The target is an isocitrate lyase/phosphoenolpyruvate mutase family protein from Pseudomonadota, possibly a single domain of it.

Target sequence: AETIALAAQIGLVGGSIEDATGDAQSPIYPFELAVERVRAAVAAARRLPFTFTLAARAENYLHGRADLGDTIRRLVAYAEAGADVLYAPGLTSREEILALVTAVAPRPVNVLVGLPSLRLSLDELADLGVKRVSLGSGLARVAYGAFFQAALELAARGSLVATGQALPFERINNLFKT

Starting minibinder sequence: DEDFAAYYVSTDGGDKLVVEYRNERGIVIVVEFPLNPRTYRINRFLFEIAKRVFRERAERRRSS

Computed backbone of the complex, before any changes:
């Protein structure tokens, strides 16, 4: 189970709460319980002596319960319970995203990028009113993929084409100067 | 910094490092680097690179 966690590095502190249970038979908490969990998390966050941003996640689409109406109903209720940011990973179409943004306005909506079916650009997401875009670990995985592919090409064909994409040592060193 | 943040998150499911960067359209881009035992060292290194890239971009926009 996921819990609210506190971490700060540059004065920014936040956390998330989601309605997934971890149980395959009942993967999503009943509506009323999920709302109560969000309300409790908000109360705890508000007792902190500093500003804490709470994101509430509706996990329907990730757990095979792709019901836009229920997802929006849950996120609206989470926003009313005091969640600062609303998040429905798995939404893939402009119509679904626009519907959510409209329903929870003016609360910001986060969109997860990197799922196979999402083909919208950052500019298109901005046009829909999206305020946050998460890549998850996607950027790290791009680095892994580039390395993996270059190694395969070298081993299989002796290709050095990928080295033309390599960052010069000088630029690497400059990234770490203070 | 209004356009840049980097921070650590600890959860029961694991720790991660996070970089946030707000672009010219006002969208906050969020990138995460999980710190599980198998990826810990490489992901810390990639986080430091990402942090510097986005921080420098944010600073250049502010100064231009």
């Amino acid at each position: 189970a996921e819990t609210i966690a506190l971490a700060a590095q540059i004065g920014l502190v936040g956390g998330s709460i989601e309605d997934a249970t971890g149980d395959a038979q009942s993967p999503i908490y009943p509506f009323e319980l999920a709302v109560e969990r969000v309300r409790a998390a908000v109360a705890a966050a508000r007792r902190l002596p500093f500003t804490f941003t709470l994101a509430a996640r509706a996990e329907n689409y990730l757990h095979g319960r792709a019901d836009l109406g229920d997802t929006i109903r849950r996120l609206v209720a989470y926003a009313e319970a005091g969640a600062d940011v609303l998040y429905a990973p798995g939404l893939t179409s402009r119509e679904e995203i626009l519907a959510l943004v409209t329903a929870v306005a003016p609360r910001p909506v986060n969109v997860l990028v990197g799922l196979p079916s999402l083909r919208l650009s950052l500019d298109e997401l901005a046009d829909l009113g999206v305020k946050r875009v998460s890549l998850g670990s996607g950027l790290a995985r791009v680095a892994y993929g580039a390395f993996f592919q270059a190694a395969l090409e070298l081993a299989a064909r002796g290709s050095l084409v990928a080295t033309g994409q390599a960052l010069p040592f000088e630029r690497i060193n400059n990234l770490f100067k203070t | 910094d209004e356009d840049f943040a980097a921070y650590y998150v600890s959860t029961d499911g694991g720790d991660k490092l996070v970089v946030e960067y707000r672009n010219e359209r006002g969208i906050v881009i969020v990138v995460e680097f999980p710190l599980n035992p198998r990826t810990y060292r490489i992901n810390r290194f990639l986080f430091e690179i990402a942090k510097r890239v986005f921080r420098e971009r944010a600073e250049r926009r502010r100064s231009s």

However plausible they seem, all structures and binding effects here are computed predictions, not measurements.

## Trial 1: Ala6Lys/Tyr8Gln

Is the Ala6Lys/Tyr8Gln variant of the binder worth pursuing? Not for binding, which is predicted to stay about the same. The pose shifts, and binder Val9 gains backbone hydrogen bonds to target Gly14 and Ser16. Both old side chains were marginal at the interface, whereas Gln8 lies against target Gly14 and Gly15, and Lys6 against target Val13. Lys6 also nears target Arg132, and repulsion may offset the gains. The starting design remains the current lead.

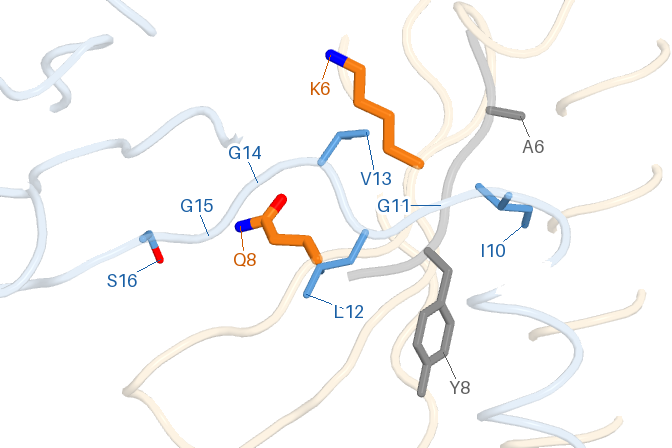
Ala6Lys/Tyr8Gln near target Ile10 to Ser16, with the old binder laid onto the new pose, old side chains gray, new ones orange and target residues blue. These views use one predicted model apiece and draw its polar contacts as dashes; the discussion ignores those that don't recur across predictions.

## Trial 2: Phe33Trp/Thr39Ser

Does Phe33Trp/Thr39Ser make binding tighter, looser or the same? Looser, by prediction, and with no reliable pose. Binder Phe33 rested on target Ala140, while Thr39 only grazed target Tyr144. Tryptophan may be too bulky here, but that is a guess. Both mutations are dropped.

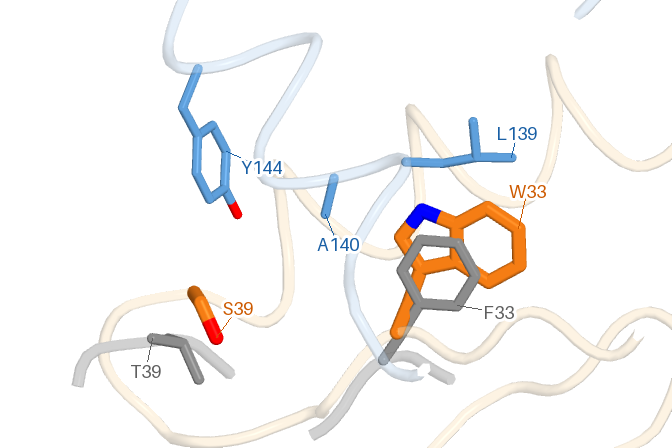
Phe33Trp/Thr39Ser with target Leu139, Ala140 and Tyr144.

## Trial 3: Val9Lys/Glu56Arg

Would Val9Lys/Glu56Arg make this a poorer binder? No, it is predicted to be a far better one. Glu56, on the binder's helix, hardly reached target Leu175. Arg56 lies against it and hydrogen-bonds to the backbone of target Asn174, Leu175 and Lys177. Arginine can donate to the free carbonyls at a helix end, which glutamate cannot. Lys9 also meets target Leu12, where valine had no lasting contact, so either mutation may contribute. This becomes the current lead.

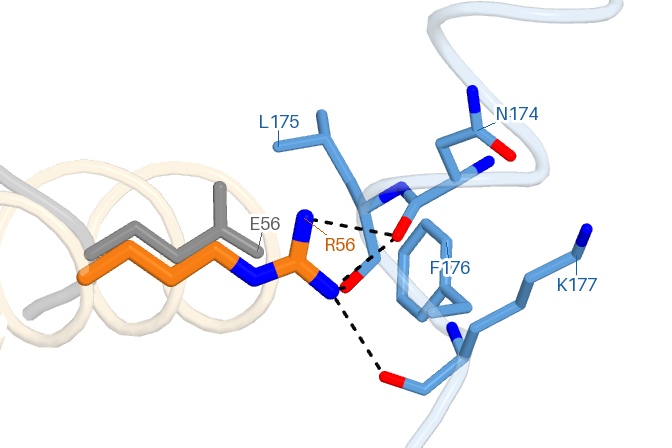
Glu56Arg beside target Asn174 to Lys177.

## Trial 4: Glu20Lys/Arg56Glu

Is Glu20Lys/Arg56Glu worth pursuing? No, it is predicted to bind worse. Binder Glu20 formed a salt bridge with target Arg132, and lysine puts a like charge there instead. Restoring Glu56 also removes the hydrogen bonds just gained. Either could explain the decline, and neither mutation is kept.

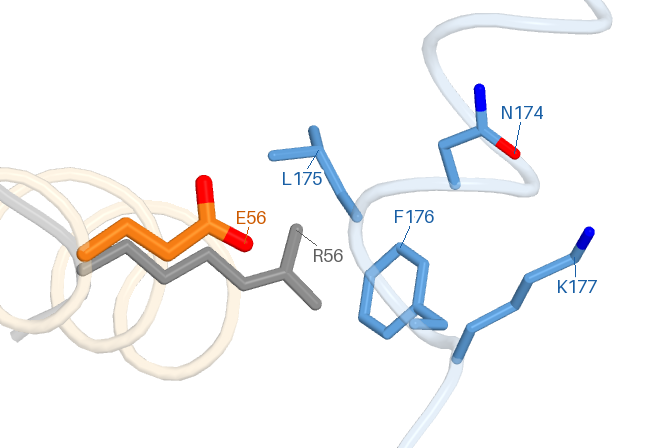
Arg56Glu beside target Asn174 to Lys177.

## Trial 5: Arg25Phe/Glu32Gln

What is the verdict on Arg25Phe/Glu32Gln: tighter, looser or the same? Looser, as modelled. Binder Arg25 formed salt bridges with target Asp123 and Asp127 and touched Ala126, whereas phenylalanine merely leans on Asp123. Gln32 keeps the backbone hydrogen bond to target Gly136, though binder Arg56 loses its bond to target Lys177. The missing charge pairing seems the likeliest cause. The current lead stands.

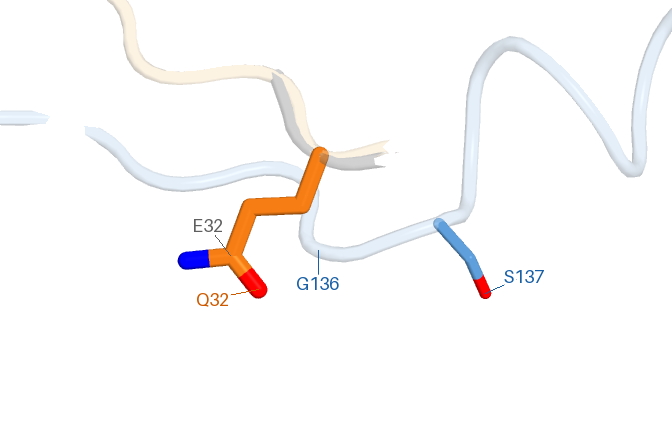
Glu32Gln beside target Gly136 and Ser137.

## Trial 6: Tyr8Lys/Ser63Arg

Suppose Tyr8Lys/Ser63Arg were present: would binding suffer? No, it is predicted to improve. Binder Tyr8 sat against target Ile10 in the current lead, while Lys8 only brushes target Thr3. Neither serine nor arginine at binder position 63 holds a contact. The contacts do not explain the gain, but this variant becomes the current lead.

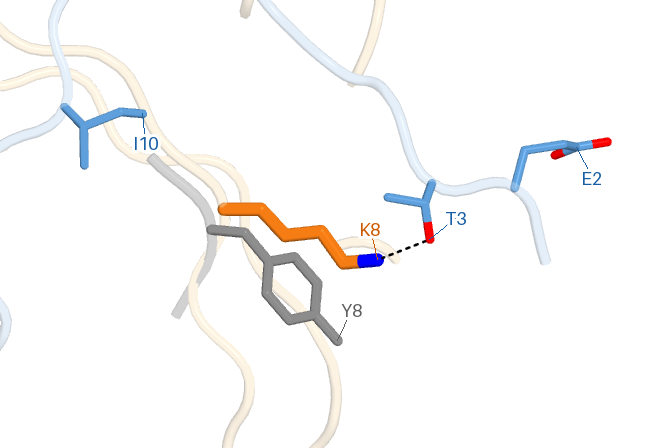
Tyr8Lys with target Glu2, Thr3 and Ile10.

## Trial 7: Arg25Leu/Thr39Ile

Does Arg25Leu/Thr39Ile merit pursuit? No, its computed binding is worse. Leu25 touches target Asp123 and Ala126 but cannot form arginine's salt bridges. Ile39, like threonine, only skims target Tyr144, and binder Ile27 gains contact with target Leu122. As with phenylalanine, a hydrophobic side chain at position 25 seems a poor match for this acidic patch. Both mutations are discarded.

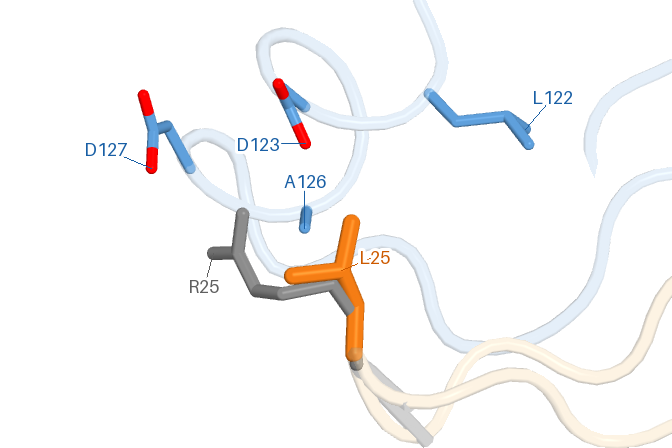
Arg25Leu with target Leu122, Asp123, Ala126 and Asp127.

## Trial 8: Thr39Ile/Arg52Lys

Tighter, looser or the same with Thr39Ile/Arg52Lys? The prediction is looser. Lys52 still lies against target Leu175 and Phe176 but lacks arginine's hydrogen bond to the Leu175 backbone, and binder Glu48 loses contact with Phe176. Positive charge alone may not replace arginine's reach and geometry. Ile39 again hardly touches target Tyr144, but it appears in both this setback and the previous one, so it may share the blame. The current lead is unchanged.

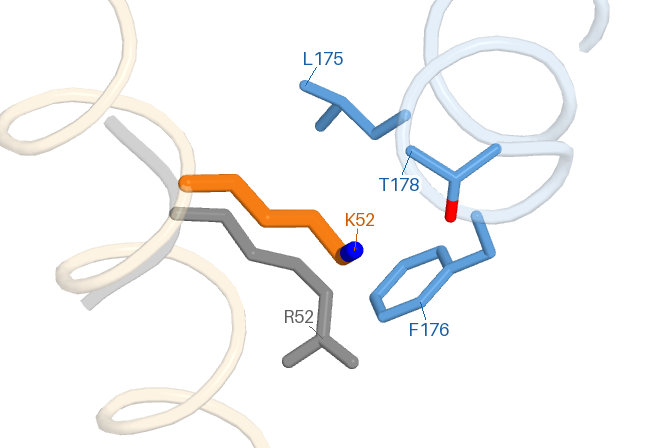
Arg52Lys with target Leu175, Phe176 and Thr178.

## Trial 9: Ala6Tyr/Tyr40Arg

Would Ala6Tyr/Tyr40Arg leave a poorer binder? No, it is expected to be about as good as before. Neither binder position holds a contact with the target before or after, which probably explains why such different side chains are tolerated. The mutations are not carried forward.

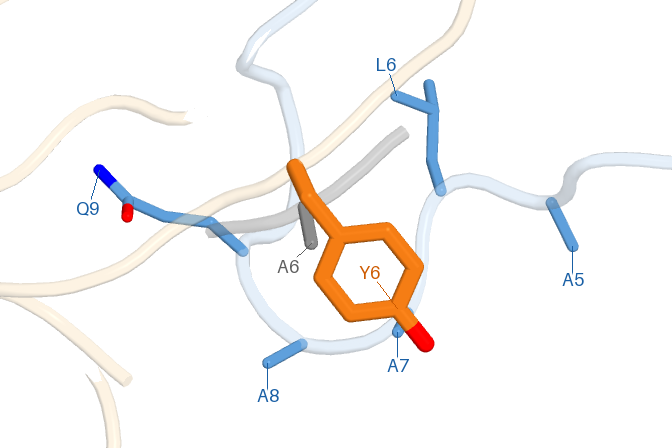
Ala6Tyr with target Ala5 to Gln9.

## Trial 10: Lys8Arg/Arg55Glu

Is Lys8Arg/Arg55Glu worth taking further? Not for binding, which is essentially unchanged in the prediction. Arg8 gives up lysine's faint touch on target Thr3. Binder position 55 engages nothing with either charge, unlike its neighbor Arg56. The current lead stays.

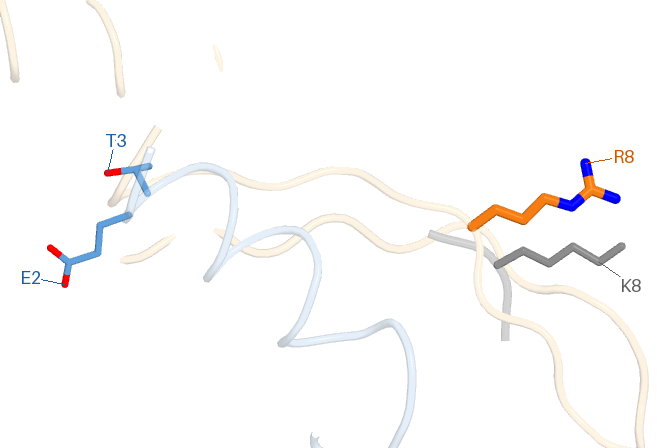
Lys8Arg with target Glu2 and Thr3.

## Trial 11: Ile27Lys/Val28Gln

How does Ile27Lys/Val28Gln bind: more tightly, more loosely or the same? Far more loosely, by prediction, and no trustworthy pose emerges. Binder Ile27 nestled among target Leu125, Ala126, Arg132 and Val133, while Val28 paired its backbone with target Lys131 and Val133. Lysine would bring charge into a largely hydrophobic site, and both mutations remove β-branched residues that favor a strand. The strand pairing may therefore fail. Neither is kept.

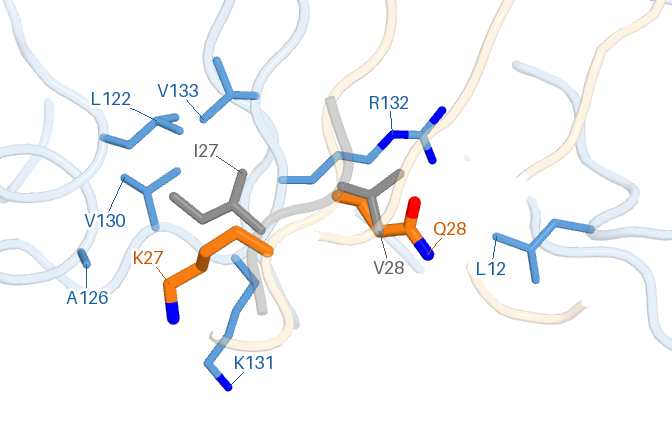
Ile27Lys/Val28Gln with target Leu12, Leu122, Ala126 and Val130 to Val133.

## Trial 12: Glu20Gln/Glu48Arg

If Glu20Gln/Glu48Arg were present, would this be a poorer binder? Yes, a poorer one is predicted. Neutral Gln20 touches target Leu12 instead of forming a salt bridge with Arg132. Arg48 rests on target Phe176, as glutamate did. Together with the lysine variant, this suggests that binder position 20 prefers an acid, though neither change was tested alone. The current lead holds.

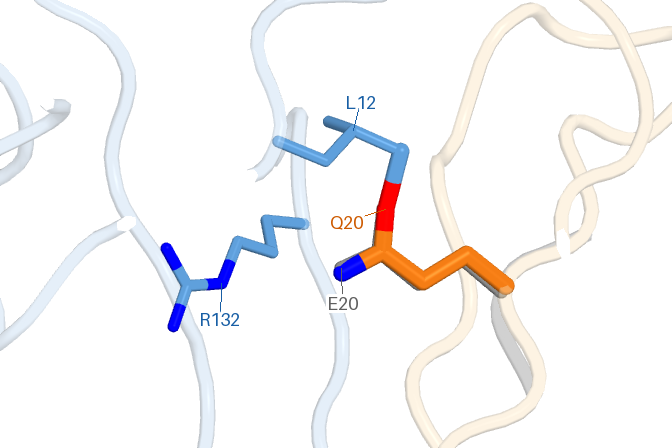
Glu20Gln with target Leu12 and Arg132.

## Trial 13: Asp1Thr/Val28Tyr

Is Asp1Thr/Val28Tyr worth pursuing? No, it is modelled as binding far worse. Binder residue 1 trades a glancing contact with target Gln9 for one with Leu6. Tyr28 keeps the backbone bonds to target Lys131 and Val133, and binder Val31 gains contact with target Leu135. These contacts do not account for the drop, though both replacements of Val28 accompany large losses, hinting that compact valine suits this strand. Both mutations are dropped.

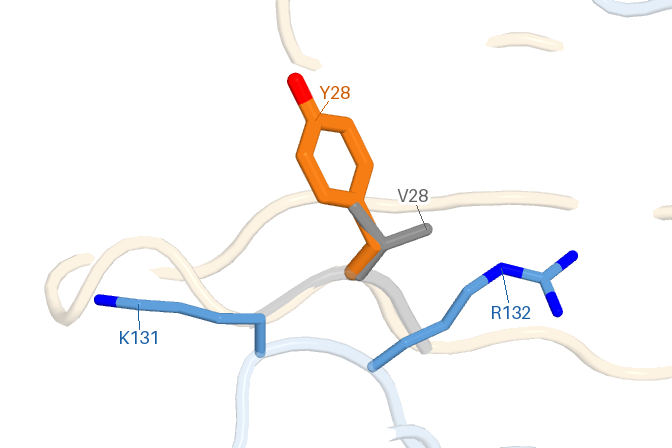
Val28Tyr beside target Lys131 and Arg132.

## Trial 14: Tyr7Phe/Val30Ile

What is the verdict on Tyr7Phe/Val30Ile: tighter, looser or the same? Tighter, as computed. Like valine, Ile30 lies against target Arg132 and Ser134 and pairs its backbone with Val133 and Leu135. Phe7 loses tyrosine's slight touch on target Gly11, and binder Val53 now meets target Leu175. Isoleucine may fill the space better while preserving β-branching, but its share of the gain is not isolated. This becomes the current lead.

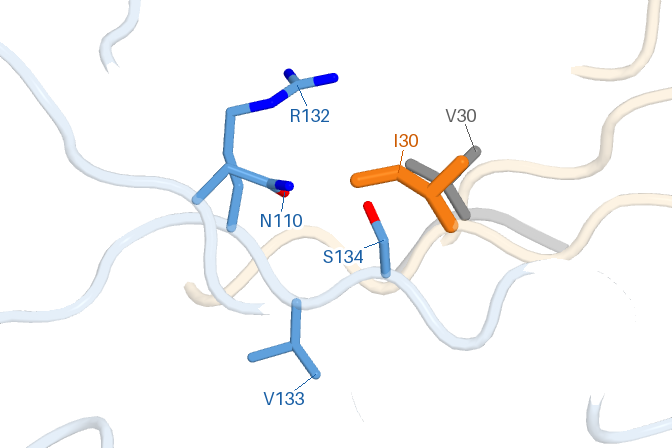
Val30Ile with target Asn110, Arg132, Val133 and Ser134.

## Trial 15: Asn23His/Leu46Val

Would Asn23His/Leu46Val make a poorer binder? Yes, a far poorer one, by prediction. Binder Leu46 spanned target Ala140 and Ala143, but the shorter valine reaches only Ala140 and is less suited to a helix. His23 settles against target Leu122, which asparagine scarcely touched. A gap beside Ala143 is a plausible cause, though histidine may contribute. Neither mutation is kept.

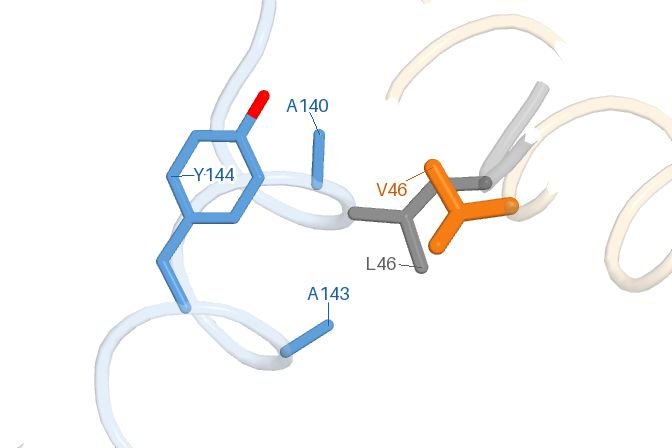
Leu46Val with target Ala140, Ala143 and Tyr144.

## What this target wants

The best design comes from trial 14 and carries Tyr7Phe/Tyr8Lys/Val9Lys/Val30Ile/Glu56Arg/Ser63Arg. It is predicted to bind far better than the start, with a confidently modelled interface.

Final sequence: DEDFAAFKKSTDGGDKLVVEYRNERGIVIIVEFPLNPRTYRINRFLFEIAKRVFRRRAERRRRS

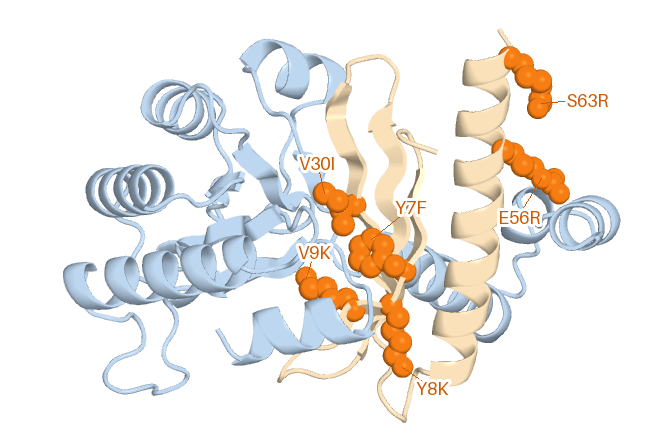
The final complex, with the target pale blue, the binder pale orange and side chains that differ from the start as orange spheres.

The predictions favor a binder strand that pairs with target Lys131 to Gly136 through the backbones of binder residues 28, 30 and 32. They favor β-branched hydrophobic residues along it: Ile27, Val28 and Ile30. Further packing comes from binder Ile29, Val31 and Phe33 on target Leu122, Leu139 and Ala140, respectively.

On the binder's helix, they favor Leu46 across target Ala140 and Ala143, Ile42 and hydrogen-bonding Asn43 at target Tyr144, and Phe45, Ile49 and Val53 over target Leu175 and Phe176. Arginine suits binder positions 52 and 56, where it bonds to the target backbone, and position 25, facing target Asp123 and Asp127. Glutamate appears preferable at binder position 20, although its salt bridge to target Arg132 is not among the final model's contacts.

Because the mutations came in pairs, the cautions are inferences. The predictions argue against charge at binder position 27, replacing Val28, enlarging Phe33, shortening Leu46, and giving up Glu20 or those arginines. Binder positions 6, 40 and 55 appear tolerant, with little to gain from the changes tried.